Swapping side chains on a minibinder for a DUF3572 protein

The target was a DUF3572 domain-containing protein from Hyphomicrobiaceae.

Target sequence: MSRLKPERITSDNAEAIALEALGFLADDPQRLSRFLSLTGMEPVHLRATAKTREFQDAVLEYMLGDESLLLMFCQDAGIDPMAIASAHALLNGNR

Starting binder sequence: MSRRRRIRALRRLIRRIARVALELERRAGGGEESQEPEAELYEAMLIIREILMSLVEEAEEEEEAA

Structure prediction before any mutation:
Amino acid sequence: MSRLKPERITSDNAEAIALEALGFLADDPQRLSRFLSLTGMEPVHLRATAKTREFQDAVLEYMLGDESLLLMFCQDAGIDPMAIASAHALLNGNR
Amino acid sequence: MSRRRRIRALRRLIRRIARVALELERRAGGGEESQEPEAELYEAMLIIREILMSLVEEAEEEEEAA
Repeated sequence: MSRLKPERITSDNAEAIALEALGFLADDPQRLSRFLSLTGMEPVHLRATAKTREFQDAVLEYMLGDESLLLMFCQDAGIDPMAIASAHALLNGNR
Repeated sequence: MSRRRRIRALRRLIRRIARVALELERRAGGGEESQEPEAELYEAMLIIREILMSLVEEAEEEEEAA
């Protein structure tokens, strides 16, 4: 019936990808500043919220909304852009 | 293999963030006023670095336990 599914993104993998993306944003003051502004995230709350699905989804959504940023991150991290989209879909709660 | 690659990528990011944060702190630390956005940015960078360090620690524990 269904053939073997490709390597699926799990919640653990999606978390790691999202946090790597967050680290990439933090590697550049201008990138990080823009992200924090657009998401309204206060630094004091990062520690508590970084592990939440909602925040991780927001990070990946931000990346996916900016093609240049997304491609730079994927090249830097050695991650397939399709894996970013899969991770976002998982965190967003798509079945 | 992907765990080992992830550890290397995270360690690189941790080092880069630390360097950028130190540079930002040095500029903001010279004056305490009017540097509010940089101070918040500095705090965020340190927290993100902590988060990444925790992720590396988890990945290394899994590798060592094997």

Every structure and binding effect described here came from prediction, and none was measured.

The first swap on the binder, A9G, rendered it neither more nor less potent in the prediction. A9, in the first helix, had only grazed target E20, so glycine had little contact to lose. The starting sequence remained the working design.

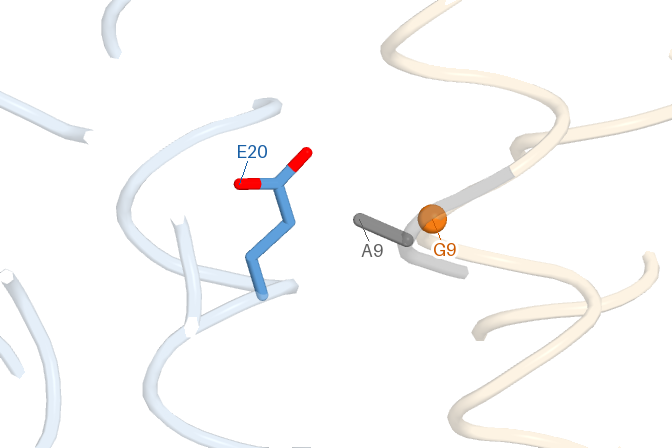
A9G beside target E20, with the old side chain gray, the new one orange and target residues blue. These views use one predicted model apiece and draw its polar contacts as dashes; the text follows the consensus of the predictions, so the two can differ.

My read on L55A was a probable gain in predicted affinity. In the second helix, leucine had rested against target A16 and L19, whereas alanine just brushed L19. Binder L10 picked up L19 as I51 let go of it, and R5 gained a hydrogen bond to the backbone of target A77. Perhaps the smaller side chain let the first helix settle. L55A was carried forward.

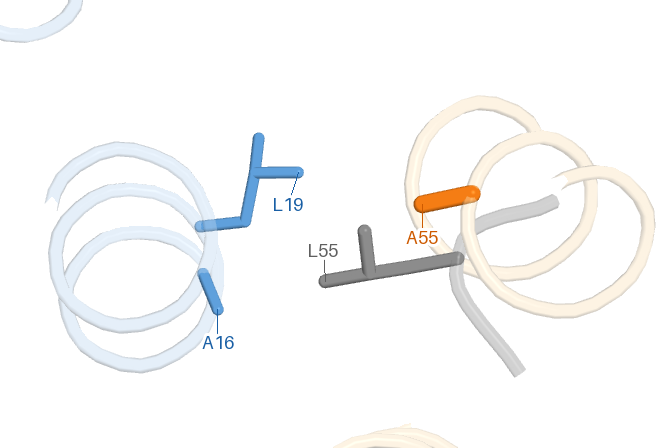
L55A with target A16 and L19.

Checked by computation, L10Y, P37H and E64R together looked like an upgrade. The larger tyrosine kept target L19 and E20 and added A16. Histidine hydrogen-bonded to target S33, where proline had made no lasting contact, and position 64 stayed off the interface. Either new contact could have helped. All three swaps joined the working design.

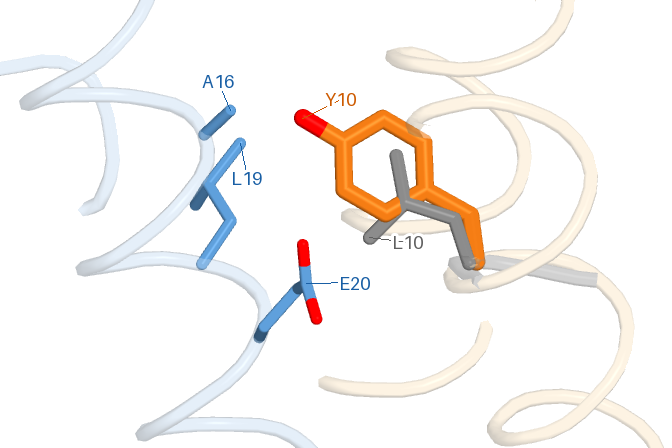
L10Y with target A16, L19 and E20.

The mutant with R12G and L52M was predicted to bind far worse. Glycine erased a salt bridge to target D76, methionine lay against target A50 instead of L19, and the binder shifted its pose. With a charge pair and a hydrophobic contact both disturbed, I couldn't blame one swap. Neither was kept.

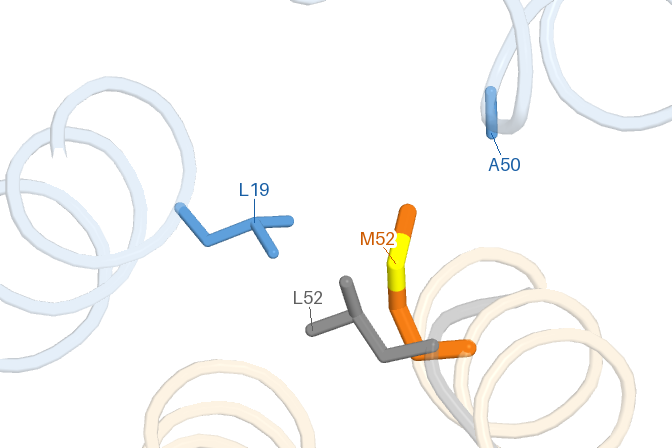
L52M with target L19 and A50, the old binder laid onto the new pose.

Set against L13I, E43H and A44R, the working design was by far the better predicted binder. L13 had covered target E20 and G23, while E43 and A44 had both leaned on target P43. The mutant had no reliable pose from which to read new contacts. A long, charged arginine may have been too much for an alanine's space, but that was a guess.

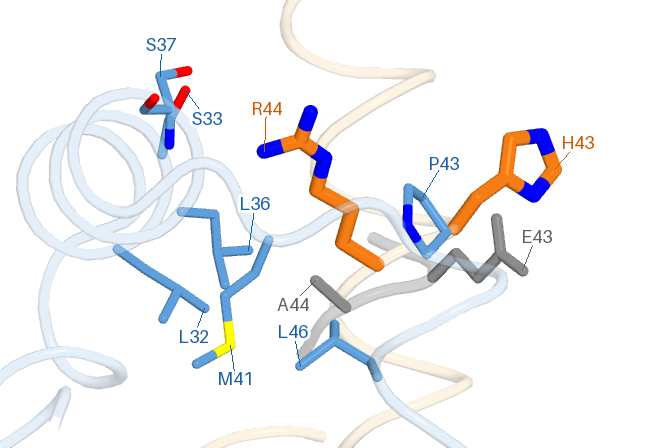
A44R and E43H with target L32, S33, L36, S37, M41, P43 and L46.

Modelled on the target, the mutant with L13F and R16A seemed a much weaker binder. Phenylalanine retained leucine's contacts and reached target F24. Alanine still touched target D27 but could not replace arginine's salt bridges to D27 and D76. I suspected the missing charge, and the working design stood.

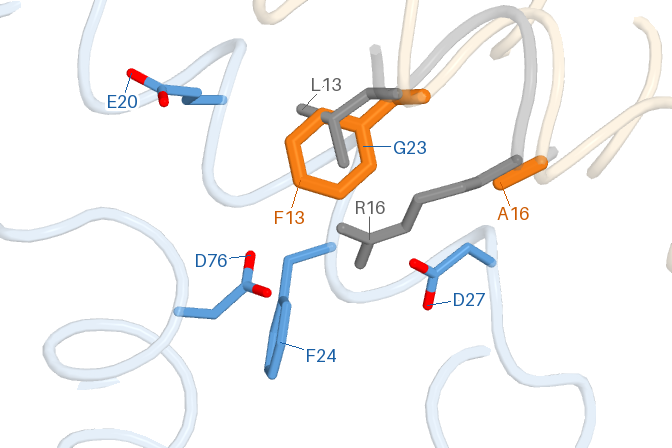
L13F and R16A with target E20, G23, F24, D27 and D76.

M1L with E40M left predicted potency about where it was. At the binder's tip, leucine only skimmed target N13, A16 and I17, where methionine had sat firmly. M40 settled against target L36 and P43, whereas glutamate had hardly reached P43. A loss and a gain may have cancelled, and the pair was set aside.

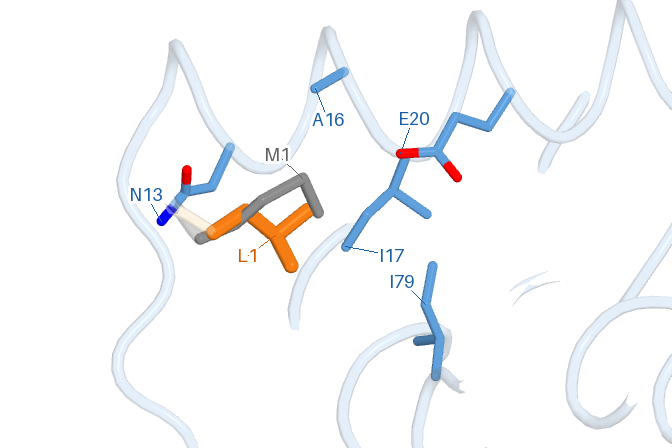
M1L with target N13, A16, I17, E20 and I79.

For R6N with E40M, I read the model as a probable gain in affinity. M40 again met target L36 and P43, a nonpolar patch that should suit it better than glutamate. Asparagine loosened arginine's contact with target A16, and binder M1, retained this time, gained target I79. Since neither swap was tried alone, the credit stayed with the pair, and both entered the working design.

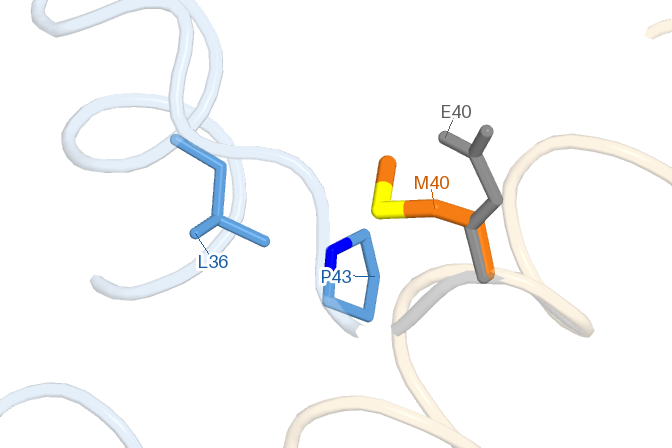
E40M with target L36 and P43.

A9G, E58R and E62L looked like a wash in the calculation. Glycine weakened the contact with target E20, and position 62 made no stable contact either way. R58 traded glutamate's salt bridge to target K51 for one to target E15, while placing its positive charge near K51. That may have been an even trade, and nothing was adopted.

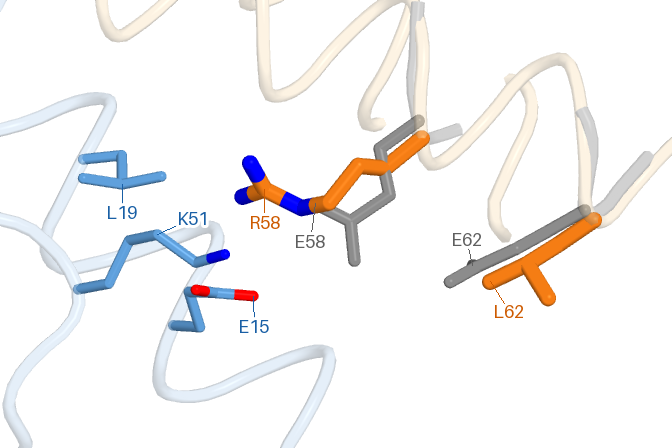
E58R and E62L with target E15, L19 and K51.

The mutant with N6I and E58R bound far worse in the prediction. Isoleucine pressed against target A16 more fully than asparagine had. R58, however, gave up the bridge to target K51 and this time scarcely reached E15. That unreplaced charge pair may have contributed, and the working design stayed.

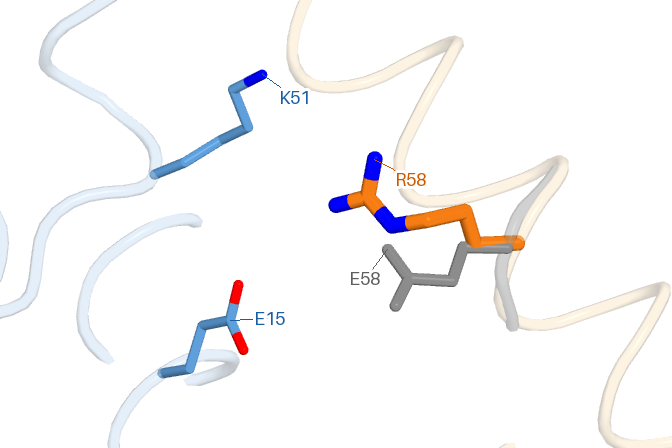
E58R with target E15 and K51.

With N6I alone, the working design was still the better predicted binder, by a plain but smaller margin. Isoleucine again met target A16, and binder Y10 gained a hydrogen bond to that residue's backbone and a contact with target E20. These added contacts didn't explain the loss, a reminder that more contact need not mean better predicted binding.

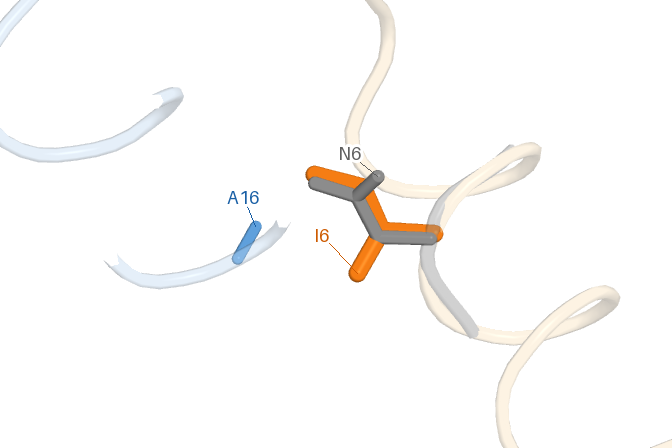
N6I with target A16.

The modelled E25A mutant seemed no different as a binder. This first-helix position had no lasting contact with the target as either glutamate or alanine, so its charge apparently mattered little. The swap was not kept.

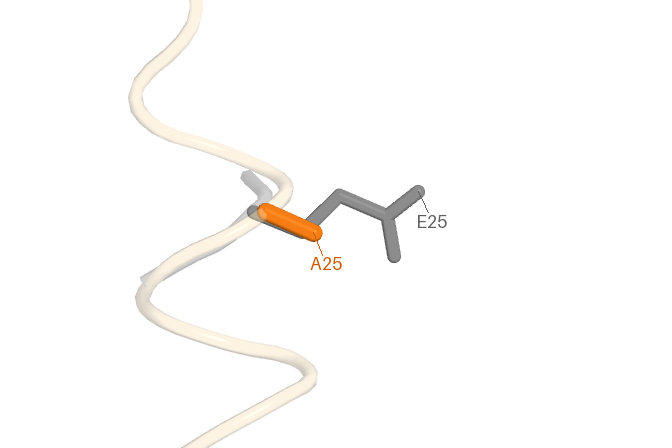
E25A, with no target residue near enough to draw.

R5D, I48R and I51R rendered the binder far less potent in the prediction, with no trustworthy pose. R5 had held target E20 by a salt bridge, A77 by a backbone hydrogen bond and I79 by packing. I48 had nestled among target L22, A26 and L46, and I51 against L46 and A50. Aspartate could repel E20, and arginines would be costly to bury in that hydrophobic surface. All three were dropped.

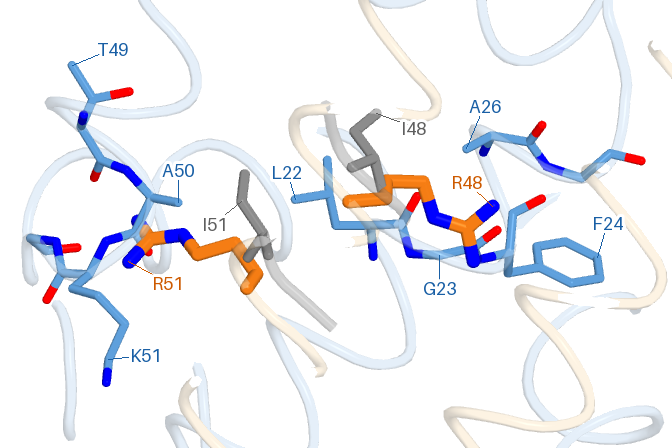
I48R and I51R, laid onto the earlier design's pose, with target L22, G23, F24, A26, D27, T49, A50, K51 and T52.

My reading of N6D, I51L and L52F was a large loss in predicted affinity. Aspartate lost the light touch on target A16. L51 left target L46 for L19 and K51 while keeping A50, and F52 spread from target L19 onto L22 and G23. The pose moved, and binder R5 lost its bridge to target E20. Even hydrophobic replacements may have been the wrong shape here, and the working design was unchanged.

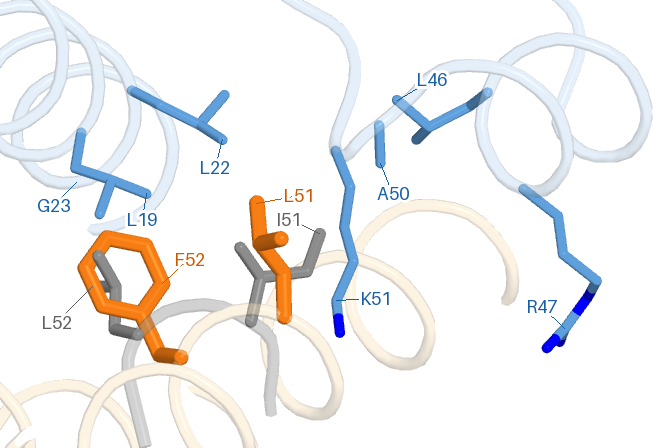
I51L and L52F with target L19, L22, G23, L46, R47, A50 and K51.

Run through the model, R12L with R16Y looked like a severe downgrade. Leucine lost R12's salt bridge and backbone hydrogen bond to target D76. Tyrosine only grazed target D27, where R16 had bridged both aspartates. This acidic patch appeared to need positive partners, so both arginines stayed.

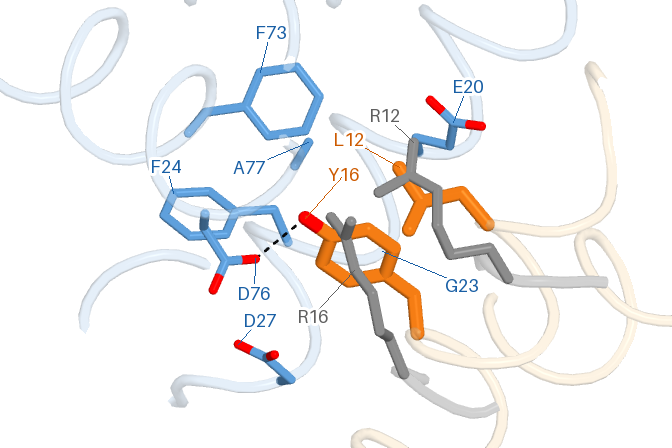
R16Y and R12L with target E20, G23, F24, D27, F73, D76 and A77, the old binder laid onto the new pose.

The L13Y mutant was expected to bind about as well as the working design. Tyrosine kept target E20 and G23, added F24 and hydrogen-bonded to D76, while binder M1 lost target I79. There was apparently room for a ring, which strengthened my suspicion of R16A in the earlier pair with L13F. Leucine was retained.

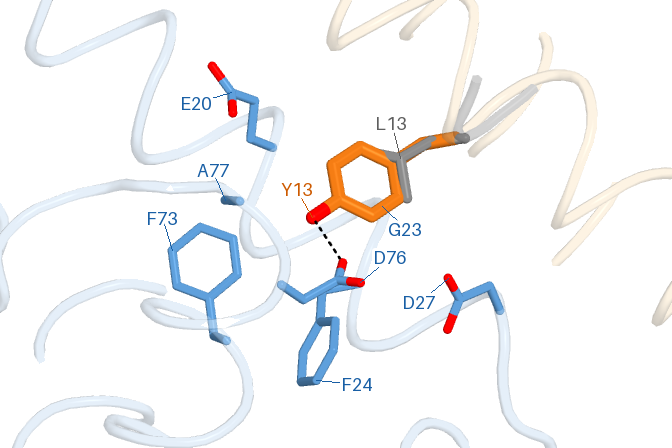
L13Y with target E20, G23, F24, D27, F73, D76 and A77.

Combining L13Y, E58R and A66S matched the working design in predicted binding. Tyrosine repeated its contacts, R58 again bridged to target E15 while lying near the like charge of K51, and the terminal serine stayed clear of the target. Reversing the charge at 58 had now twice been tolerated when a replacement bridge formed. None of these swaps was carried forward.

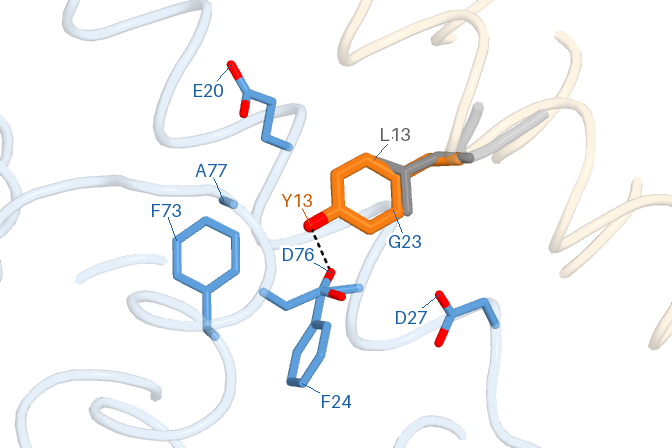
L13Y in the triple mutant, with target E20, G23, F24, D27, F73, D76 and A77.

In the modelled complex, N6W, A9N and R16H seemed to make a far weaker binder. Tryptophan lay against target A16, and N9 added hydrogen bonds to target E20 and the A77 backbone. But histidine, shorter than arginine and mostly neutral, lost the bridges to target D27 and D76. Every mutant lacking R16 had fared badly, though each carried other swaps too.

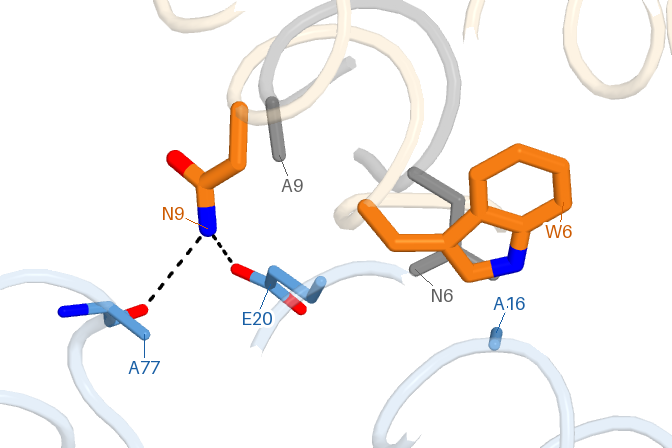
A9N and N6W with target A16, E20 and A77.

The best design overall was therefore the one reached with R6N and E40M, which also carried L10Y, P37H, L55A and E64R. It was predicted to bind far better than the start, with a confidently modelled interface.

Final binder sequence: MSRRRNIRAYRRLIRRIARVALELERRAGGGEESQEHEAMLYEAMLIIREILMSAVEEAEEEERAA

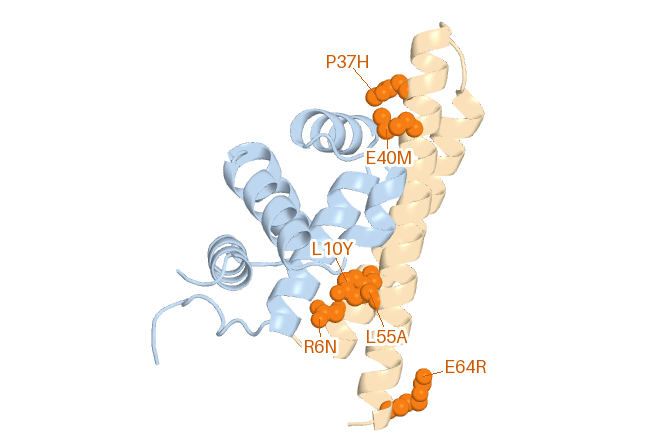
The final complex, with the target pale blue, the binder pale orange and side chains that differ from the start as orange spheres.

What did this target want? Along the binder's first helix, the predictions favored arginines at 5, 12 and 16, facing target E20, D76 and D27. Among them sat Y10 on target A16 and L19, and leucine at 13, where tyrosine did about as well. Along the second helix they favored a hydrophobic face: M40, L41, A44 and M45 over target P29, L32, L36 and P43, then I47, I48, I51 and L52 over target L19, L22, L46 and A50. A small alanine suited position 55. At the edges, binder H37, E50 and E58 supplied polar partners for target S33, R47 and K51.

The predictions argued against isoleucine at 6 and, on the evidence of combined swaps, against removing those arginines, putting charges into the hydrophobic face or reshaping positions 51 and 52. Swaps away from the interface, at 25, 62 and 66, brought no evident benefit.